An arginine on one of the target's helices lies at the centre of this binding site, between a glycine-containing loop and a patch of aromatic side chains. The target is an AraC/XylS-type helix-turn-helix protein from Pseudomonadota, and the binder is a nanobody. Every structure and binding effect described here comes from computational prediction, not from measurement.

Target: MSRREFQRVRDYCYAHLGQPLSLQTLATLCGLSRFQFLRRFQQHTGMTPHAWLKRLRLEQACRLLSRPEYSVAQVAAEVGFYDQSHFSRAFRQAFAVAPSAW

Starting nanobody: QVQLQESGGGLVQAGGSLRLSCAASGTINEFNPMGWYRQAPGKEREFVATILTVDIALYADSVKGRFTISRDNAKNTVYLQMNSLKPEDTAVYYCAVAGPSSVNFRNGFAYWGQGTQVTVSS

Numbering runs sequentially along each chain, not by an antibody scheme. At the start, the central arginine, the target's Arg55, meets binder Phe31 from CDR1 and Pro100 and Phe105 from CDR3, while CDR2 reaches toward the target's Arg63 and Phe95. Each mutant changes one nanobody residue in the best design so far and is compared with that design.

The first mutant, p.Asn29His, alters a CDR1 residue that only grazes the target's His44 and Thr45. It is predicted to diminish binding sharply. No reliable bound arrangement emerges, and the asparagine's faint contacts do not explain why.

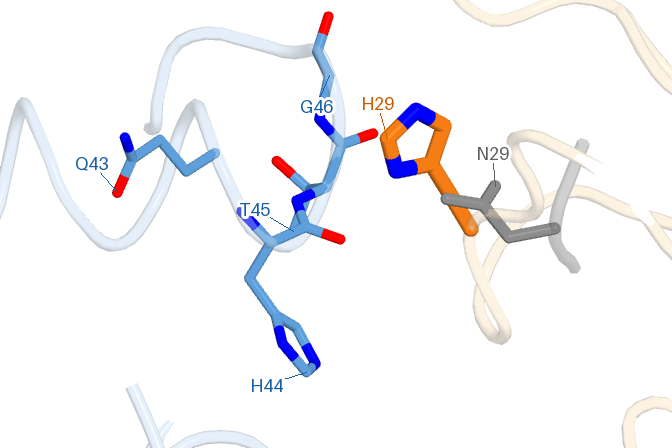
Mutation p.Asn29His near the target's His44 and Thr45, with the old side chain gray, the new one orange and target residues blue. Only one of the repeated predictions is pictured each time, with dashes for its possible hydrogen bonds; the discussion ignores those that don't recur across predictions.

In CDR2, p.Ala57Val enlarges a side chain that brushes the target's Trp102. Predicted binding is essentially unchanged, and alanine stays. Valine makes the same marginal contact, so its extra carbons seem to find little to do.

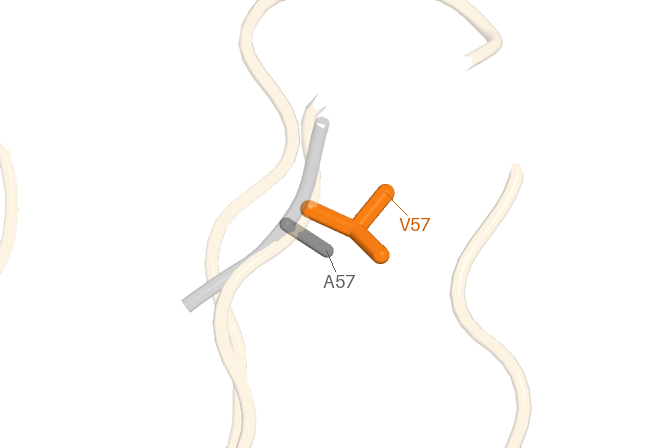
Mutation p.Ala57Val, with no target residue near enough to draw.

Mutation p.Ser102Glu puts a negative charge in CDR3, where serine lightly touches the target's Arg55. The prediction hardly moves, and serine is kept. Glutamate forms no salt bridge: an opposite charge nearby probably helps only if the groups can meet.

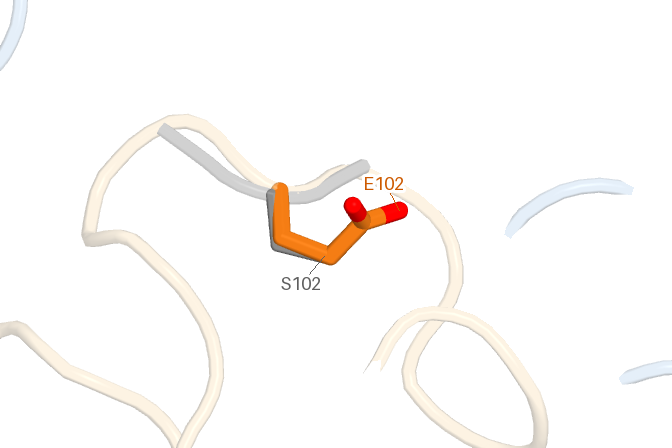
Mutation p.Ser102Glu, with no target residue within drawing range.

Binder Leu52, in CDR2, rests against the target's Phe95. Replacing it through p.Leu52Trp is predicted to diminish binding. The indole also reaches the target's Arg55 and Ala94, while binder Phe31 trades the target's His44 for the target's Trp52. The larger ring may be nudging the interface out of place.

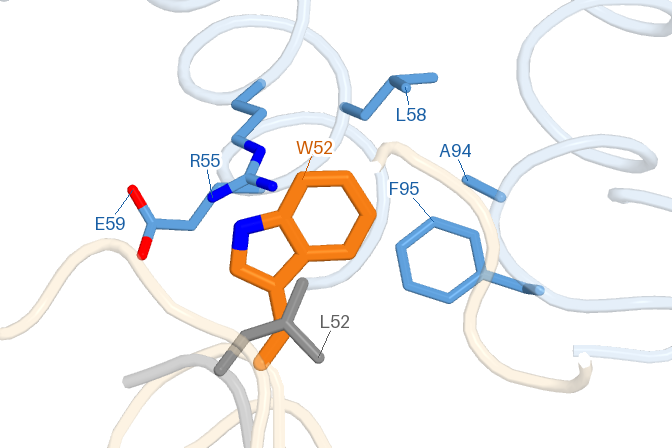
Mutation p.Leu52Trp beside the target's Arg55, Ala94 and Phe95.

Next, p.Ile56Val trims one carbon from a CDR2 side chain lying against the target's Glu59, Cys62 and Arg63. This is predicted to boost binding, and the mutant becomes the best design so far. Valine retains all three partners, so the contacts do not explain the gain; perhaps the shorter branch fits more comfortably.

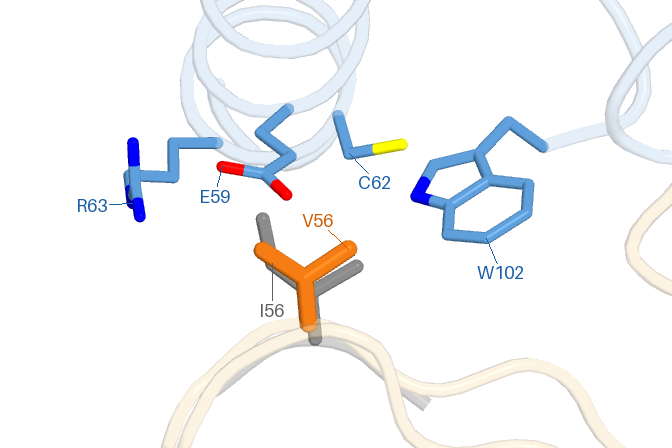
Mutation p.Ile56Val among the target's Glu59, Cys62, Arg63 and Trp102.

With Val56 in place, p.Leu52Tyr revisits the leucine that leans on the target's Phe95. Binding is predicted to diminish greatly, and the complex cannot be modelled with confidence. Together with tryptophan, this suggests a space better suited to leucine than to a large, rigid ring.

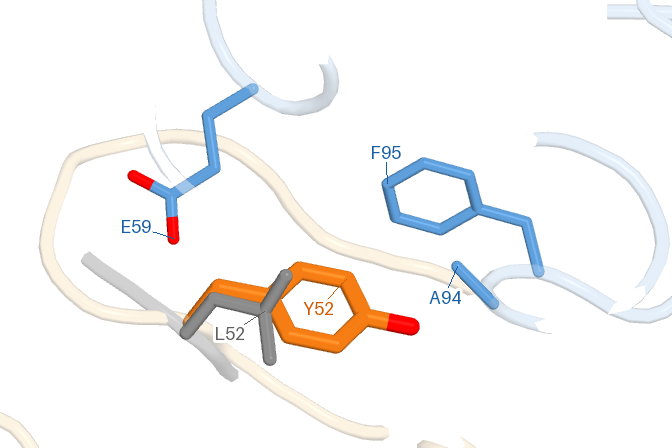
Mutation p.Leu52Tyr near the target's Glu59, Ala94 and Phe95.

Binder Pro100 sits against the target's Gly46, and its backbone hydrogen-bonds to the target's Arg55. For p.Pro100Phe, the prediction is strongly diminished binding. The Gly46 contact survives, but the Arg55 bond disappears, binder Ser101 loses its bond to Gly46, and binder Phe31 leaves the target's Met47. The ring probably crowds this loop.

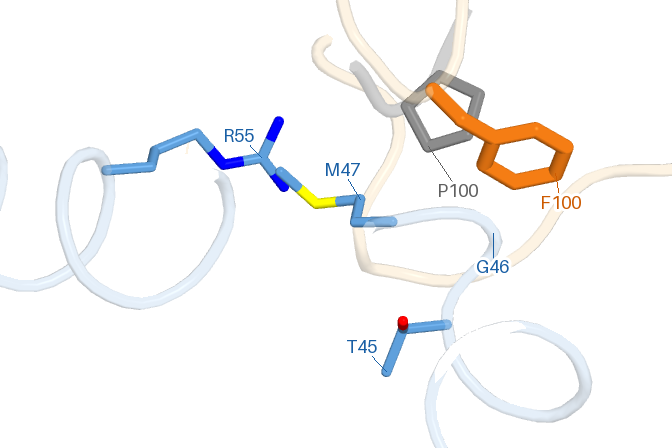
Mutation p.Pro100Phe with the target's Gly46, Met47 and Arg55.

Next door, p.Ser101Ile removes a hydroxyl that hydrogen-bonds to the backbone of the target's Gly46. It is predicted to diminish binding severely. Isoleucine touches the target's Met47 instead, apparently a poor exchange for a small polar group beside exposed backbone.

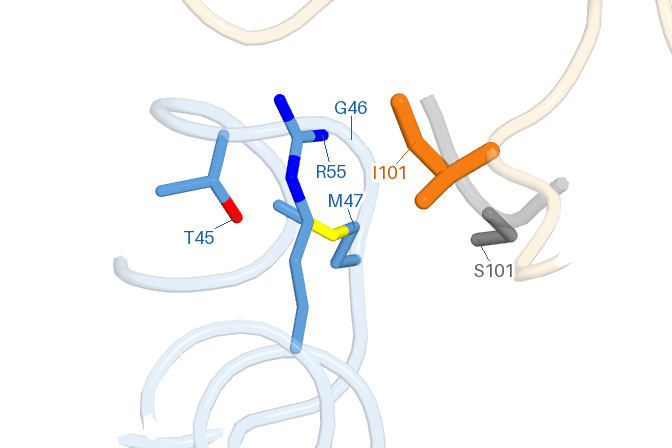
Mutation p.Ser101Ile by the target's Gly46 and Met47.

Mutation p.Ser101Tyr swaps the same Gly46-bonded serine for a residue with a far more distant hydroxyl. This too is predicted to diminish binding, though less steeply. Tyrosine contacts the target's Met47, Thr48 and Ala51 and hydrogen-bonds to Gln42 and the Thr48 backbone, but binder Phe31 loses Met47. The new bonds may only partly offset the added bulk.

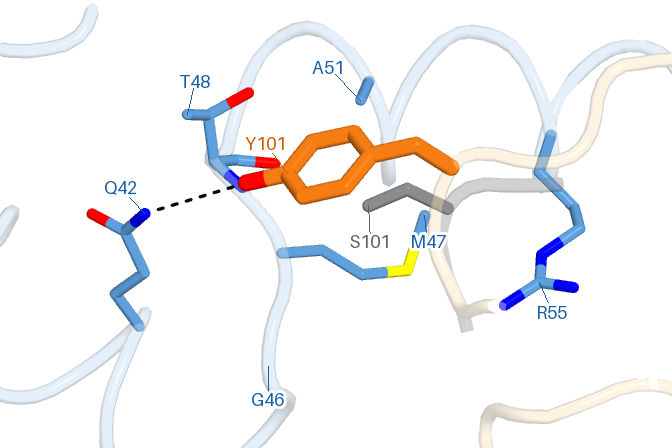
Mutation p.Ser101Tyr with the target's Gln42, Met47, Thr48 and Ala51.

In CDR3, Phe105 nestles against the target's Arg55, Ala94 and Phe95 and shares a backbone hydrogen bond with Ala94. The mutant p.Phe105Gln is predicted to diminish binding drastically. No dependable complex results, likely because a flexible amide cannot replace a flat aromatic face between an arginine and a phenylalanine.

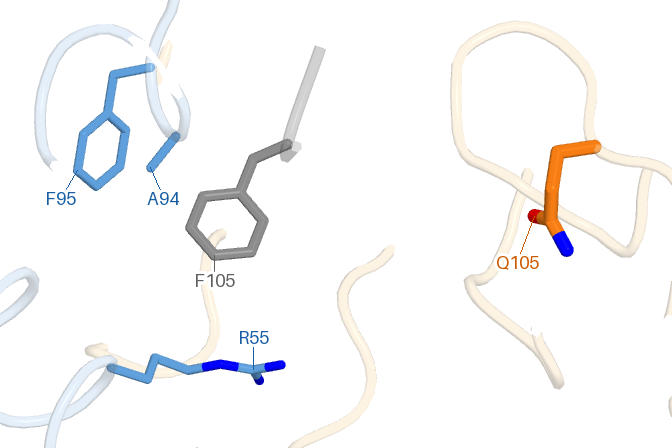
Mutation p.Phe105Gln, overlaid on the earlier design's pose, with the target's Arg55, Ala94 and Phe95.

Mutation p.Pro100Ile places a branched aliphatic side chain where proline meets the target's Gly46 and Arg55. Diminished binding is predicted. Isoleucine preserves both interactions, and binder Leu52 picks up the target's Glu59, but binder Ser101 loses its Gly46 bond. The loop may have to shift to accommodate it.

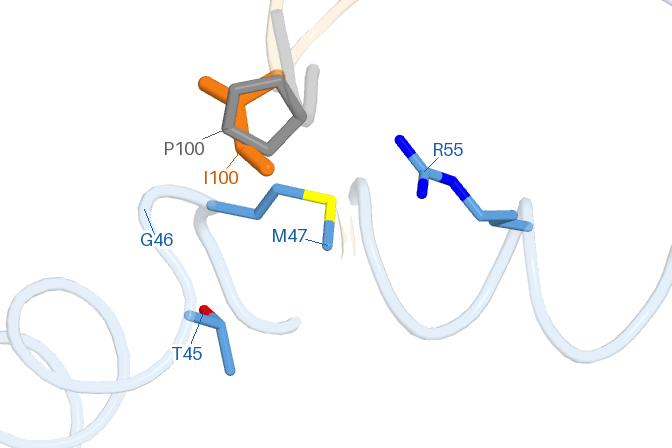
Mutation p.Pro100Ile near the target's Gly46 and Arg55.

A polar replacement for that proline, p.Pro100Asn, again alters the residue facing the target's Gly46 and Arg55. It is predicted to diminish binding by a wide margin. Asparagine still touches Gly46 and bonds to the backbone of the target's Thr45, but the Arg55 bond is gone, perhaps because the local backbone has moved.

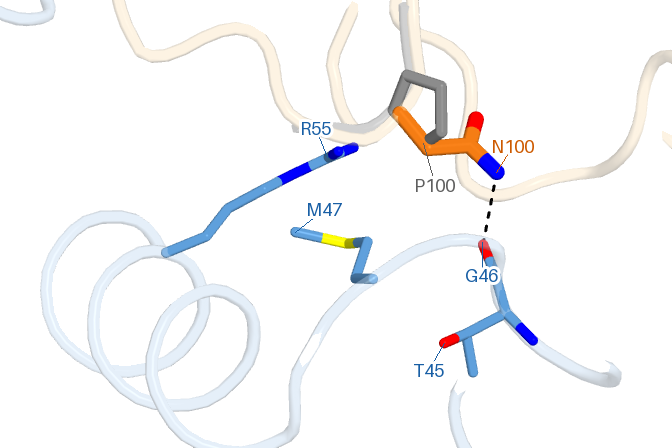
Mutation p.Pro100Asn with the target's Thr45, Gly46 and Arg55.

Binder Val56 lies against the target's Glu59, Cys62 and Arg63, and p.Val56Thr exchanges one of its methyls for a hydroxyl. A steep drop in binding is predicted. Threonine hydrogen-bonds to Glu59 and Arg63, but binder Asp55 loses its salt bridge to Arg63. Despite its charged residues, this patch seems to prefer a nonpolar partner against their hydrocarbon stems.

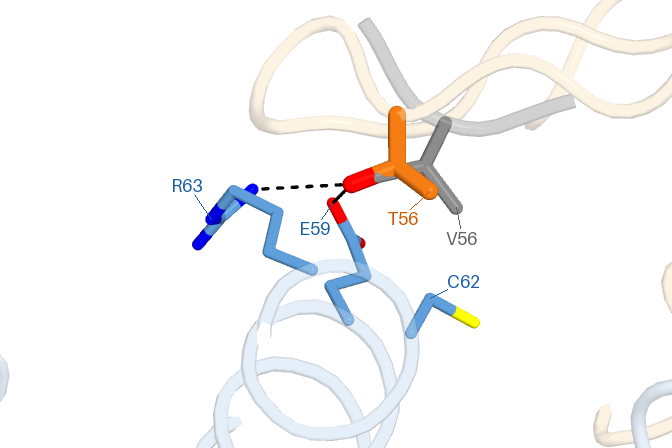
Mutation p.Val56Thr among the target's Glu59, Cys62 and Arg63.

In CDR3, p.Gly99Ser adds a side chain to a residue that skims the target's Arg55. It is predicted to boost binding and is carried forward alongside Val56. Serine makes no lasting target contact, binder Thr53 loosens from the target's Glu59, and binder Ser101 loses its Gly46 bond, which is therefore apparently dispensable. The contacts cannot account for the gain, though replacing glycine may steady the loop.

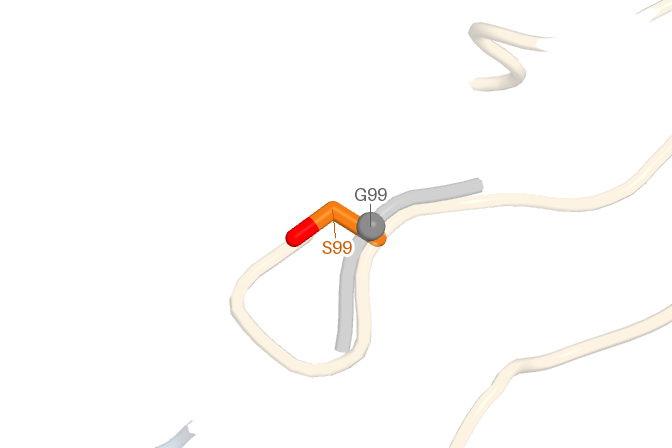
Mutation p.Gly99Ser, with no target residue close enough to show.

Mutation p.Thr53Ser takes a methyl from a CDR2 residue now only glancing off the target's Glu59 and Arg63. Predicted binding holds level, so threonine remains. Serine is equally peripheral, and although binder Leu52 gains contact with Glu59, the methyl seems to matter little.

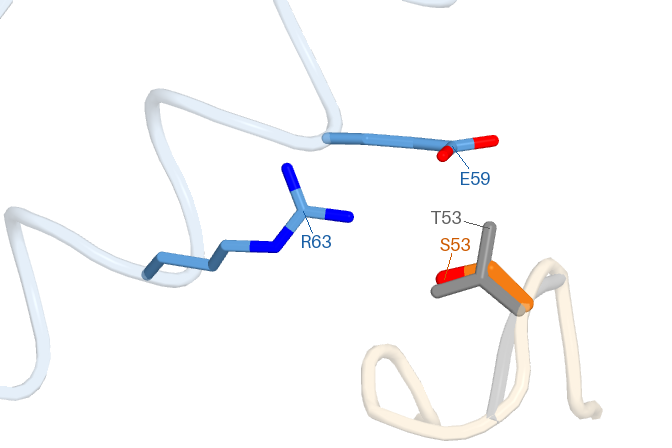
Mutation p.Thr53Ser near the target's Glu59 and Arg63.

With p.Val56Glu, a charge replaces the valine tucked against the target's Glu59, Cys62 and Arg63. Binding is predicted to diminish markedly, with no trustworthy placement of the nanobody. Repulsion from Glu59 may contribute, and the result fits the nonpolar preference that threonine suggested.

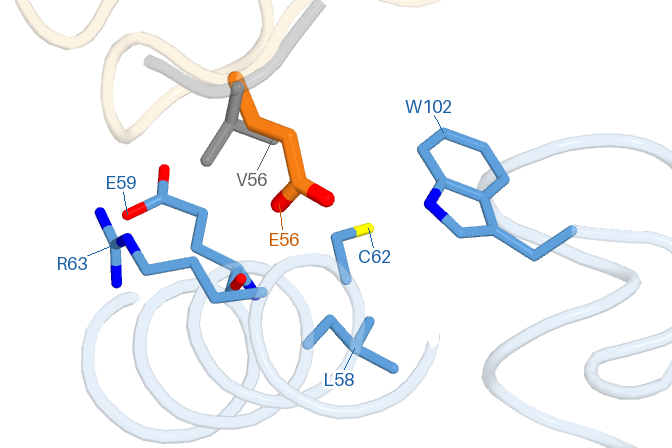
Mutation p.Val56Glu, overlaid on the earlier design's pose, with the target's Glu59, Cys62 and Arg63.

Mutation p.Phe105Tyr adds a hydroxyl to the ring that meets the target's Arg55, Ala94 and Phe95. It leaves predicted binding about the same, and phenylalanine is retained. Tyrosine keeps those contacts and the Ala94 backbone bond, though binder Pro33 slips off Arg55. The aromatic ring appears to be what counts.

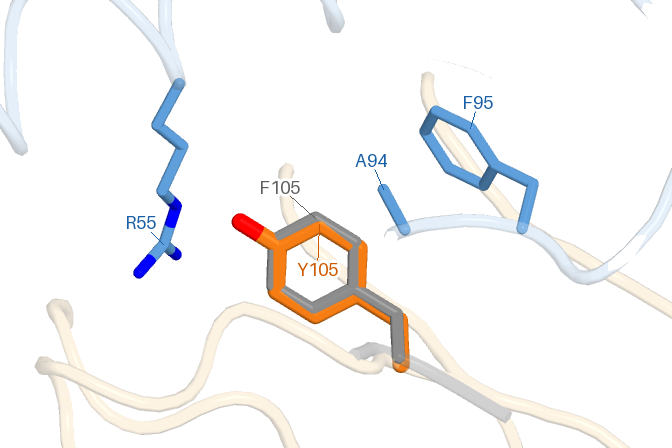
Mutation p.Phe105Tyr with the target's Arg55, Ala94 and Phe95.

Binder Asp55, in CDR2, both presses against the target's Arg63 and forms a salt bridge with it. Lengthening it through p.Asp55Glu is predicted to diminish binding. The salt bridge persists without the close packing, suggesting that reach matters as well as charge.

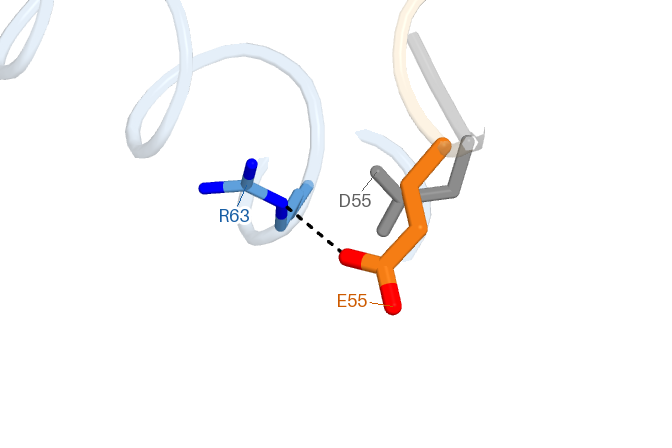
Mutation p.Asp55Glu facing the target's Arg63.

Mutation p.Pro100Thr replaces a proline that, with Ser99 beside it, now contacts the target's Gly46 and Met47. No real change in binding is predicted, and proline stays. Threonine hydrogen-bonds to the Gly46 backbone and, through its own backbone, to the target's Arg55, while binder Phe31 trades the target's Met47 for the target's Trp52. Compactness may explain the tolerance, although the earlier replacements were tested without Ser99.

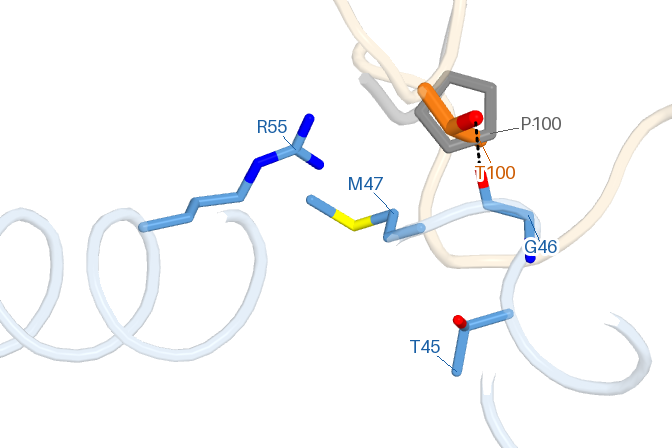
Mutation p.Pro100Thr with the target's Gly46, Met47 and Arg55.

The best design overall carries p.Ile56Val and p.Gly99Ser. Together they are predicted to boost binding greatly over the starting nanobody, and the interface is modelled with confidence.

Final nanobody: QVQLQESGGGLVQAGGSLRLSCAASGTINEFNPMGWYRQAPGKEREFVATILTVDVALYADSVKGRFTISRDNAKNTVYLQMNSLKPEDTAVYYCAVASPSSVNFRNGFAYWGQGTQVTVSS

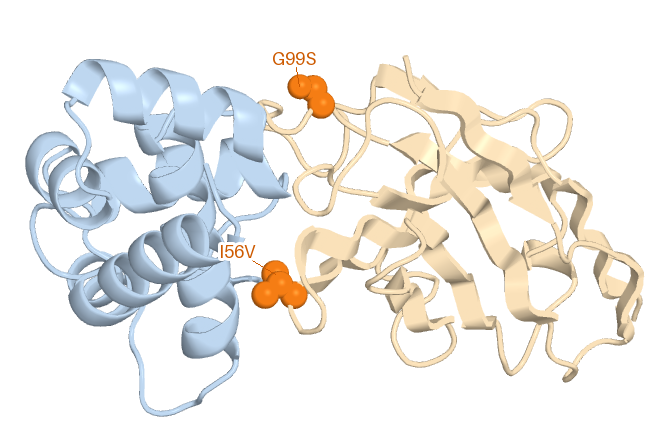
The whole final complex, with the target pale blue, the binder pale orange and the side chains changed from the start as orange spheres.

Against this target, the predictions favor an aromatic ring at binder position 105, phenylalanine or tyrosine, facing the target's Arg55, Ala94 and Phe95. They favor leucine at binder position 52 beside the target's Phe95, a small nonpolar valine at 56 against the target's Glu59, Cys62 and Arg63, and a short aspartate at 55 to pair with Arg63. Near the target's Gly46 loop, the binder does best with compact residues: serine at 99, proline or threonine at 100, and serine at 101. Binder Phe31, against the target's Phe6, His44, Thr45 and Met47, and binder Leu58, against the target's Phe95 and Trp102, also carry the modelled interface, but neither was varied.

The predictions argue against large rings at binder position 52, polar or charged groups at 56, bulk at 100 or 101, asparagine at 100, glutamine at 105 and histidine at 29. Extra contacts alone are a poor guide here, since several mutants gain them and still lose predicted binding, while both retained mutations are small changes whose side chains add no new partner.